Designing an antibody against a DUF86 domain-containing protein

A helical methionine, its flexible, oily side chain met by antibody tryptophan and leucine, marks this site on the target, a DUF86 domain-containing protein from a Phycisphaerae bacterium. Nonpolar residues lie near it, along with acidic side chains and arginines. The binder is an antibody Fv, made of VH and VL. All structures and binding outcomes here are computed estimates, and none has been measured.

Target sequence: MVTPDDRMDVPIEQLLFLATECVRRAMTWAAMPAEKFARPEVQALAQAEDEFVHTYRTVLRLRAAEVVRVCERIGLRGCTAAMVRDNPFLVVMAIECQLERLHGGRE

Starting design: VH: EVQLQQSGTVLARPGASVKMSCEASGYDITQSLMHWVKQRPGQGLEWIGAIWPRRGLTSYIQKFKGKAKLTAVTSTTSVYMELSSLTNEDSAVYYCTLQDLLTSDDYWGQGTLVTVSA VL: EIVLTQSPVTLSVTPGDSVSLSCRASRDISSLLHWFQQTSHESPRLLIKYASERLSGIPSRFSGSGSGTDFTLSINSVETEDFGMYFCQQGYGMPYTFGGGTKLEIK

This is the structural model for those sequences.
């Protein structure tokens, strides 16, 4: 079993990017047709992804202060460490929304 | 203040489709997940699915895959649910809900009653 | 799909009694469990988020506890306006799911 801390000792920006990709994949799994999802090779990948989801949640909660500093840097107001600890993946989604807003304004 | 206004009661025949709306006021829905919930008379709550308007990504519980279709129009701050191939089992109140991504504040619309009868 | 099992199905009590409602998840969902109340034919309202965080305006007689798979909603000294349906919901992973509900009714 791979532990969360063995694979997530990276810069916070990289961790947030990886967590965002994890959210996108999780929604893909939830949209997958049942017969395709039942295939053994798909089940093995989904199990591995579930381990990553647990890992990212754990590490983001431990590094909540760094997440808040990213929120402050990008102008996402009102982000607190308690919010990150409560549901880190929602905060990751909020960060992505703020980054798109910043990029959209430049385009 | 955030308010969710849902479209009115639908009377439909079996086999038809219905498209209902949920308009958010006072809120930019790109900062949220928008959910839909079914409640048949005298029964519990069933989560149908959600849309992440920023990405246009949707998720559905298995029972509603192919049955429900969620879309969002961010310029009018509205989300829509289309139910196809209606049967008597689809007669229910359908709620839209808004979950703020950062605060997790939770807002519910008033519900749309759908009645399917021959 | 994560299954939430609520028990008991029905609680019959007299105003002033204290009660506990159970919600059990089919897998570890951390603290990502929410409690809703529906006391009329109106929309449900959120009472407790993240297992134990009472929303603003919710009376202090409502409290939540638990993490992992076992969660409890407690109501100290039930009042007449508290009778109705209570649902738990997990927000750990999509698809989100609700429990089957517990009916709190007057004895």

Numbering runs sequentially along each chain and follows no antibody scheme. Each mutant is made from and compared with the parent sequence, meaning the best design so far.

Q: VH Gln31 grazes target Arg101, and VH Leu33 rests against target Met93. Does Gln31Gly with Leu33Ile raise, lower or preserve predicted binding?

A: It lowers it sharply, and the parent sequence stays. The mutant cannot be placed reliably on the target, so its contacts are unknown. Glycine may loosen the loop, or isoleucine, which branches nearer the backbone, may fit the methionine poorly.

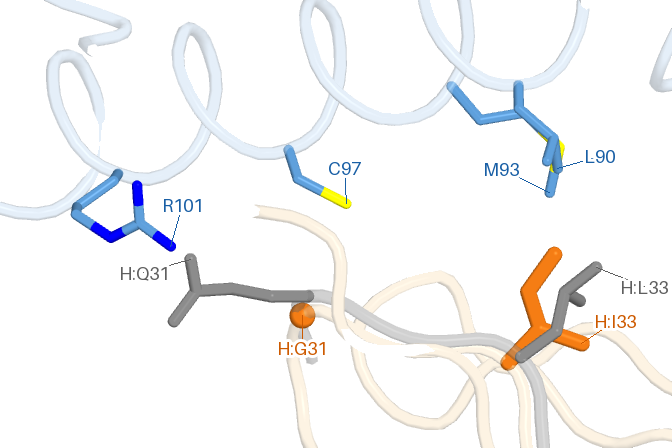
VH Leu33Ile and Gln31Gly, with old side chains gray, new ones orange, and target Leu90, Met93, Cys97 and Arg101 blue. These views use one predicted model apiece and draw its polar contacts as dashes; the discussion ignores those that don't recur across predictions.

Q: VL Tyr50 lies against target Asp86 and Asn87, while VL Tyr92 leans on target Arg57 and hydrogen-bonds to it through the backbone. Evaluate Tyr50Val with Tyr92Asn: a better, worse or equivalent predicted binder?

A: A far worse predicted binder, so neither mutation is kept. No dependable complex emerges. Both replacements give up a broad aromatic ring, which plausibly costs contact surface, though their effects cannot be separated.

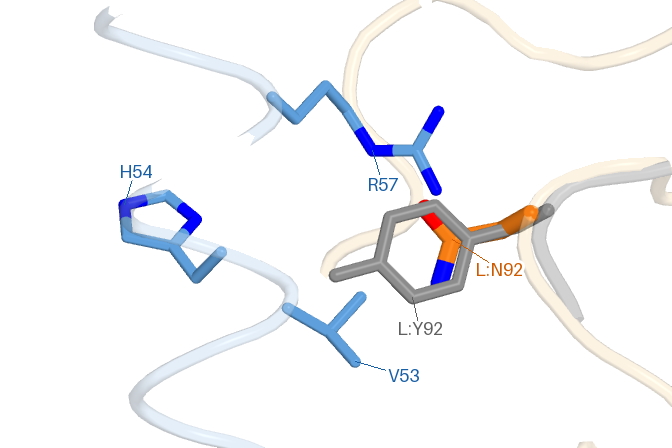
VL Tyr92Asn overlaid on the parent's pose, near target Val53, His54 and Arg57.

Q: VH Ser59 only brushes target Met27 and Ala30. In your view, should Ser59Gly make the binder stick better?

A: No, it makes predicted binding much worse, and serine stays. The binder's placement becomes uncertain, which such slight contacts do not explain. Glycine's extra backbone freedom may unsettle CDR-H2, the second binding loop of VH.

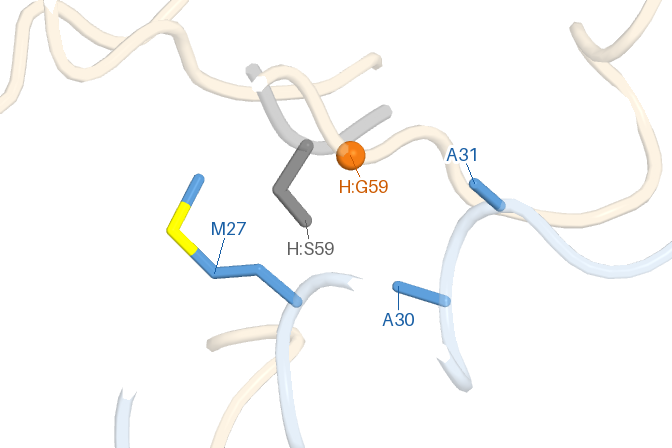
VH Ser59Gly beside target Met27, Ala30 and Ala31.

Q: VH Leu57 contacts target Arg24 and Met27, and VH Gln99 meets target Leu90. Briefly: what do Leu57Phe and Gln99Ile together do to predicted binding?

A: They impair it severely and are dropped. The model finds no convincing arrangement. Phenylalanine may be too bulky, or isoleucine may disturb the base of CDR-H3; added hydrophobicity generally helps only where the shape fits.

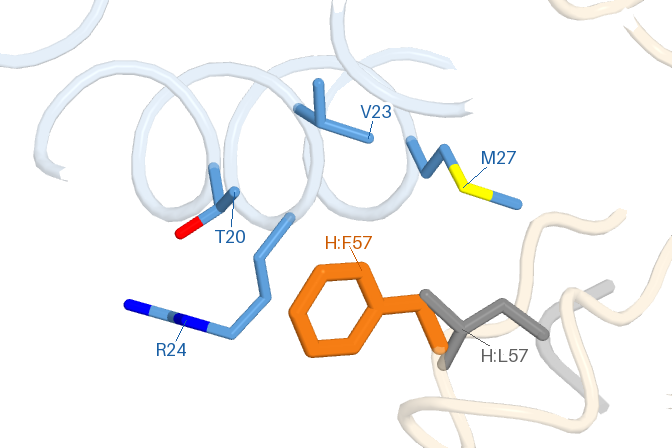
VH Leu57Phe with target Thr20, Val23, Arg24 and Met27.

Q: VH Trp52 covers target Val23, Met27, Met93 and Glu96. VL Arg27 forms a salt bridge with target Asp50, and VL Met94 touches target Met27. Are VH Trp52Thr, VL Arg27Tyr and VL Met94Val together likely to make the binder stickier?

A: No, it is predicted to be far less sticky, and the parent sequence stands. The new contacts cannot be read with confidence. Losing the large ring, the charge pair or methionine's reach could each contribute.

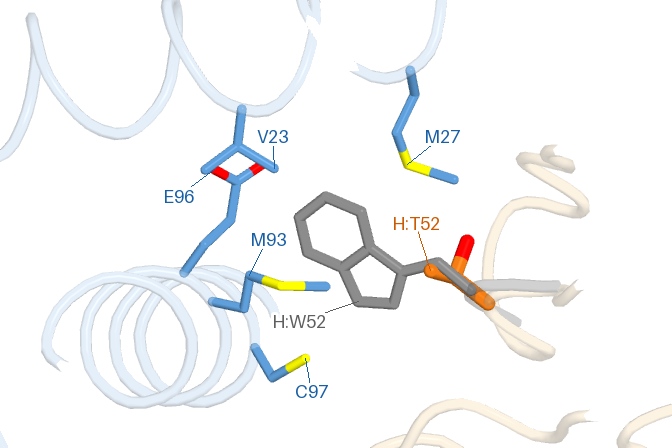
VH Trp52Thr overlaid on the parent's pose, with target Val23, Met27, Met93, Glu96 and Cys97.

Q: VH Leu102 nestles among target Leu76, Cys79, Met83, Val91 and Ala94. VL Ser30 hydrogen-bonds to target Arg61, and VL Glu53 sits near the like-charged target Asp86. Could you assess whether VH Leu102Ile, VL Ser30Ile and VL Glu53Thr make a better or a worse predicted binder?

A: A much worse one, and the set is discarded. With no trustworthy structure, the cause is open. The nonpolar pocket may prefer leucine's shape, and any relief of charge repulsion is apparently not enough to rescue the combination.

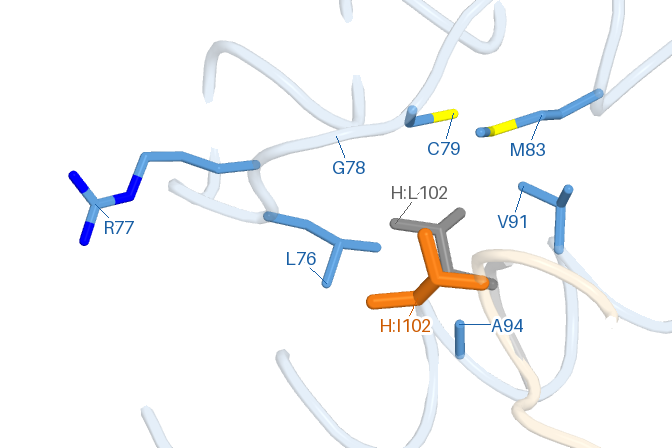
VH Leu102Ile among target Leu76, Cys79, Met83, Val91 and Ala94.

Q: VH Leu33 contacts target Met93, while VH Ser59 skims target Met27 and Ala30. Indicate whether Leu33Val with Ser59Trp raises, lowers or preserves computed binding.

A: It lowers it greatly, leaving the parent sequence unchanged. The chains find no clear fit. Valine may fall short of target Met93, or tryptophan may crowd a space suited to serine.

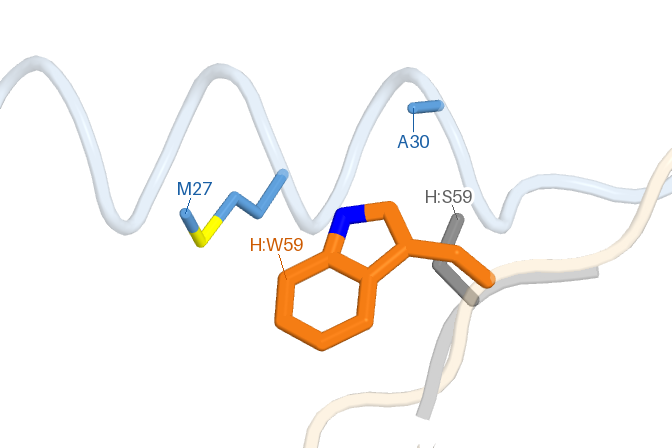
VH Ser59Trp next to target Met27 and Ala30.

Q: VH Thr103 lightly touches target Met83. VL Tyr50 rests on target Asp86 and Asn87, with VL Glu53 near that same aspartate. Evaluate VH Thr103Ser, VL Tyr50Trp and VL Glu53Asp together: better, worse or equivalent?

A: Far worse in prediction, so none is carried forward. The binding geometry is unresolved. Each mutation keeps its chemical class, which suggests that size or shape matters for at least one. Aspartate also leaves a negative charge facing the target's own.

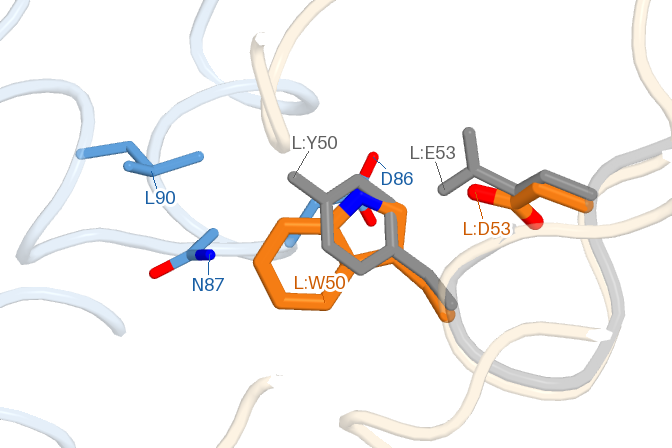
VL Tyr50Trp and Glu53Asp overlaid on the parent's pose, by target Asp86, Asn87 and Leu90.

Q: VH Leu33 presses against target Met93. Would you expect Leu33Thr alone to make the binder stick better?

A: No, modelled binding gets much worse, and leucine remains. No credible complex forms. Here the loss belongs to one mutation, and it suggests that the methionine needs leucine's nonpolar reach. Threonine also branches next to the backbone, like the isoleucine and valine tried here in combinations.

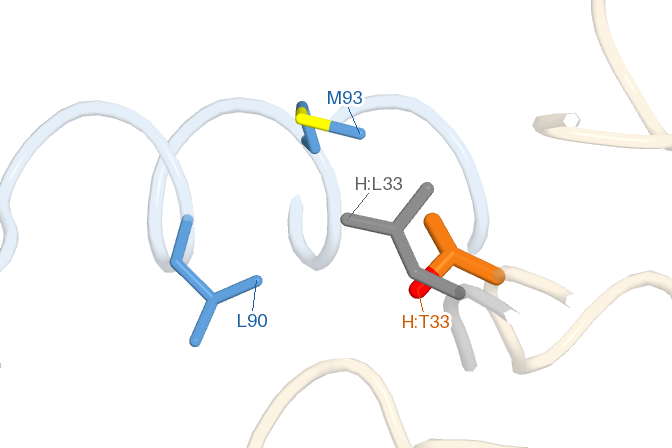
VH Leu33Thr facing target Leu90 and Met93.

Q: VH Arg55 makes a salt bridge with target Glu96 but lies near the positive target Arg24, and VH Ser59 grazes target Met27 and Ala30. Briefly: Arg55His plus Ser59Lys, and predicted binding?

A: The pair impairs it heavily and is set aside. The mutant has no reliable position on the target. Histidine is shorter and mostly neutral, so it probably gives up the salt bridge, while lysine may be too long for serine's place.

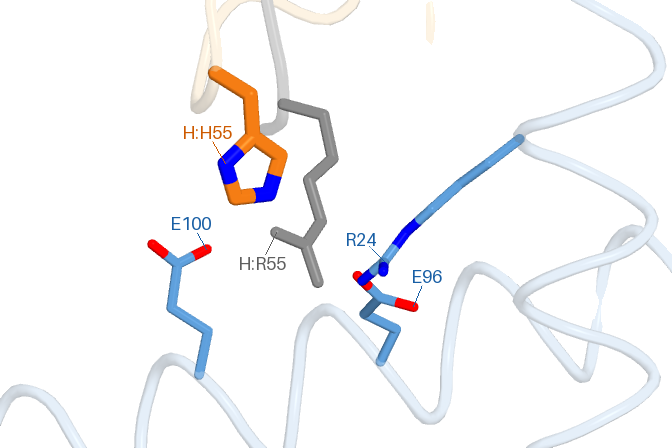
VH Arg55His overlaid on the parent's pose, with target Arg24, Glu96 and Glu100.

Q: VH Arg55 pairs with target Glu96 close to target Arg24, and VL Gly93 makes no consistent contact. Is VH Arg55Lys with VL Gly93Arg likely to make the binder stickier?

A: Yes, it is predicted to be stickier, and this mutant becomes the parent sequence. VH Lys55 forms salt bridges with target Glu96 and Glu100, although it also lies against the like-charged target Arg24. VL Arg93 gains a salt bridge with target Asp50, and VH Trp52 now reaches target Cys97. Better charge pairing is the likely reason, but neither mutation can take the credit alone.

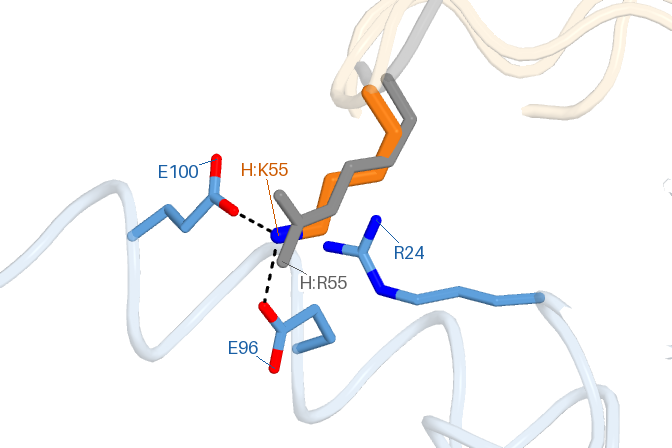
VH Arg55Lys with target Arg24, Glu96 and Glu100.

Q: VH Trp52 spans target Val23, Met27, Met93, Glu96 and Cys97, and VH Leu57 meets target Arg24 and Met27. Could you judge whether Trp52Tyr with Leu57Phe gives a better or a worse predicted binder?

A: A far worse one, so the parent sequence is retained. Its contacts are too uncertain to describe. Tyrosine may cover too little of the patch, but Leu57Phe also appears in an earlier losing mutant and could be responsible.

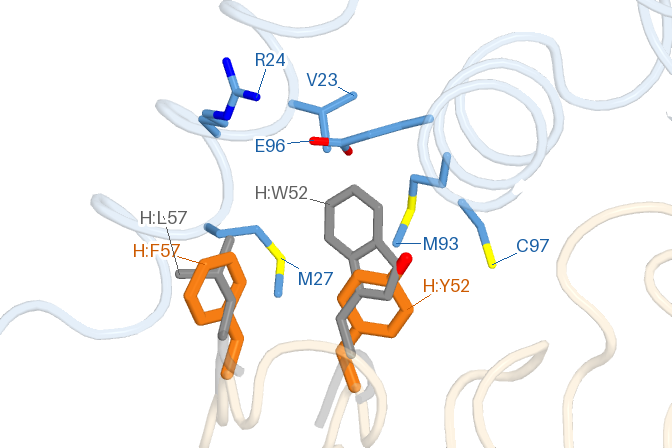
VH Trp52Tyr and Leu57Phe against target Val23, Arg24, Met27, Met93, Glu96 and Cys97.

Q: VL Tyr50 contacts target Asp86 and Asn87, and VL Tyr92 holds target Arg57 by packing and a backbone hydrogen bond. Indicate whether Tyr50Phe with Tyr92Phe raises, lowers or preserves predicted binding.

A: It lowers it steeply, and both tyrosines stay. The model settles on no firm orientation. Only the hydroxyl groups are removed, so at least one may matter in these polar surroundings, although the parent's contacts do not show why.

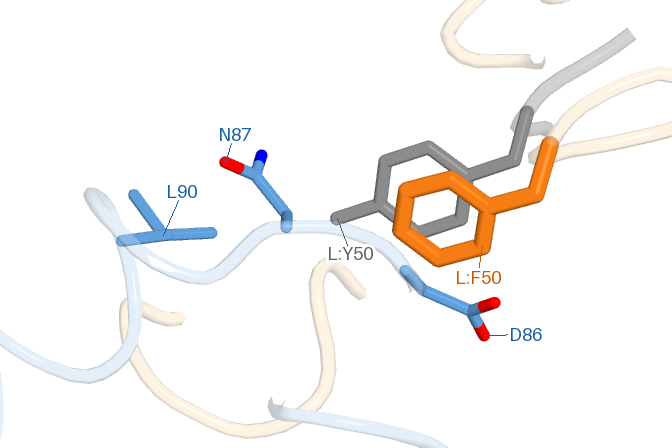
VL Tyr50Phe beside target Asp86, Asn87 and Leu90.

Q: VH Ser104, in CDR-H3, just brushes target Leu90. Evaluate Ser104Gly: a better, worse or equivalent predicted binder?

A: A better predicted binder, and the new parent sequence. Glycine still only brushes target Leu90. Elsewhere, VH Arg54 loses a salt bridge with target Glu100, and VH Leu102 loses its packing against target Met83. The contacts do not explain the gain; perhaps glycine lets the loop adopt a less strained shape.

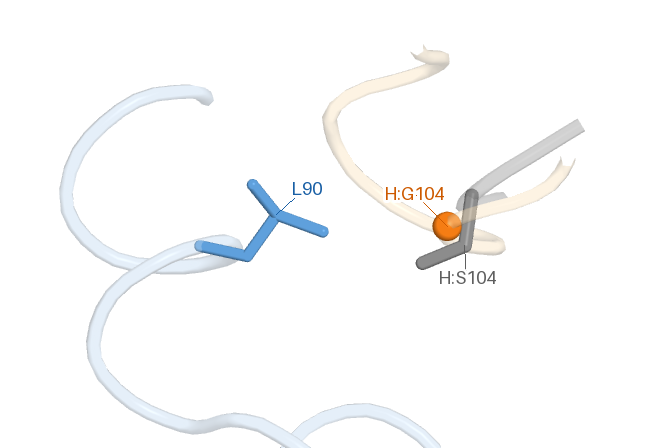
VH Ser104Gly near target Leu90.

Q: In this parent sequence, VH Gln31 lies against target Arg101, VH Asp100 skims target Leu90, and VL Ser30 has no lasting contact. Do you expect VH Gln31Met, VH Asp100Glu and VL Ser30Ile to make the binder stick better?

A: Yes, they improve predicted binding, and all are kept. VH Met31 settles against target Ala94 and Cys97, while VH Glu100 only grazes target Leu90 and VL Ile30 barely reaches target Arg57. Methionine's nonpolar packing is a plausible cause, though no mutant isolates it. VL Ser30Ile also belongs to an earlier losing set, so a poor combination need not rule out each of its members.

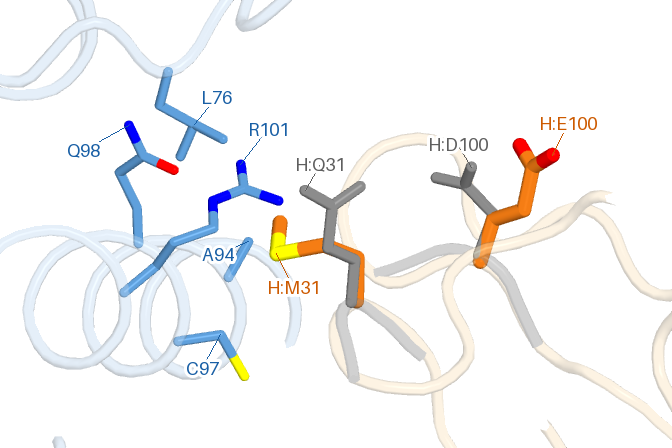
VH Gln31Met and Asp100Glu with target Leu76, Ala94, Cys97, Gln98 and Arg101.

This last mutant is the best design overall, carrying VH Gln31Met, Arg55Lys, Asp100Glu and Ser104Gly, with VL Ser30Ile and Gly93Arg. It is predicted to bind far better than the starting design, with moderate confidence in the modelled interface.

Final design: VH: EVQLQQSGTVLARPGASVKMSCEASGYDITMSLMHWVKQRPGQGLEWIGAIWPRKGLTSYIQKFKGKAKLTAVTSTTSVYMELSSLTNEDSAVYYCTLQELLTGDDYWGQGTLVTVSA VL: EIVLTQSPVTLSVTPGDSVSLSCRASRDIISLLHWFQQTSHESPRLLIKYASERLSGIPSRFSGSGSGTDFTLSINSVETEDFGMYFCQQGYRMPYTFGGGTKLEIK

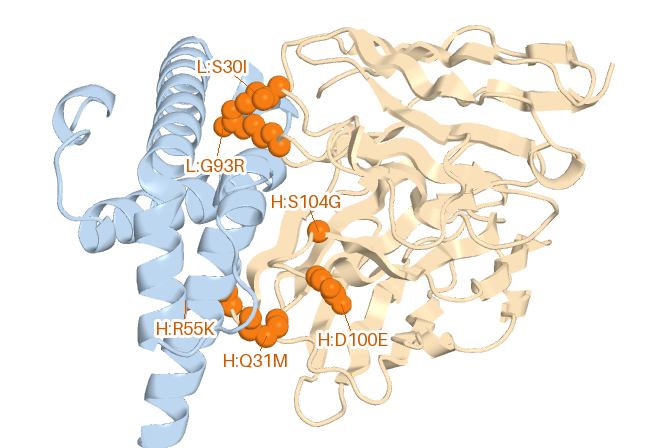
The whole final complex, with the target pale blue, the binder pale orange and side chains that differ from the start as orange spheres.

The predictions favor a closely fitted nonpolar core. VH Leu33, Trp52 and Leu101 gather around target Met93, VH Leu57 and VL Met94 meet target Met27, and VH Leu102 sits among target Leu76, Cys79, Val91 and Ala94. A methionine at VH 31 extends this packing over target Ala94 and Cys97. The case for leucine at VH 33 is the most direct, since the others rest on combined mutations or on contacts alone.

Around that core, they favor complementary charges: lysine at VH 55 for target Glu96 and Glu100, arginines at VL 27 and 93 for target Asp50, and the unvaried VH Asp28 for target Arg101. Tyrosines at VL 50 and 92 suit the polar surfaces at target Asp86, Asn87 and Arg57. Framework VH Gln62 and Lys65, also unvaried, add hydrogen bonds to the target's backbone.

The predictions argue against shrinking or rebranching the core side chains, against phenylalanine at VH 57, and against replacing VH Ser59 or those VL tyrosines, though most of these changes are tried only in combination. Glycine has to be judged by position: it is favored at VH 104 and strongly disfavored at VH 59.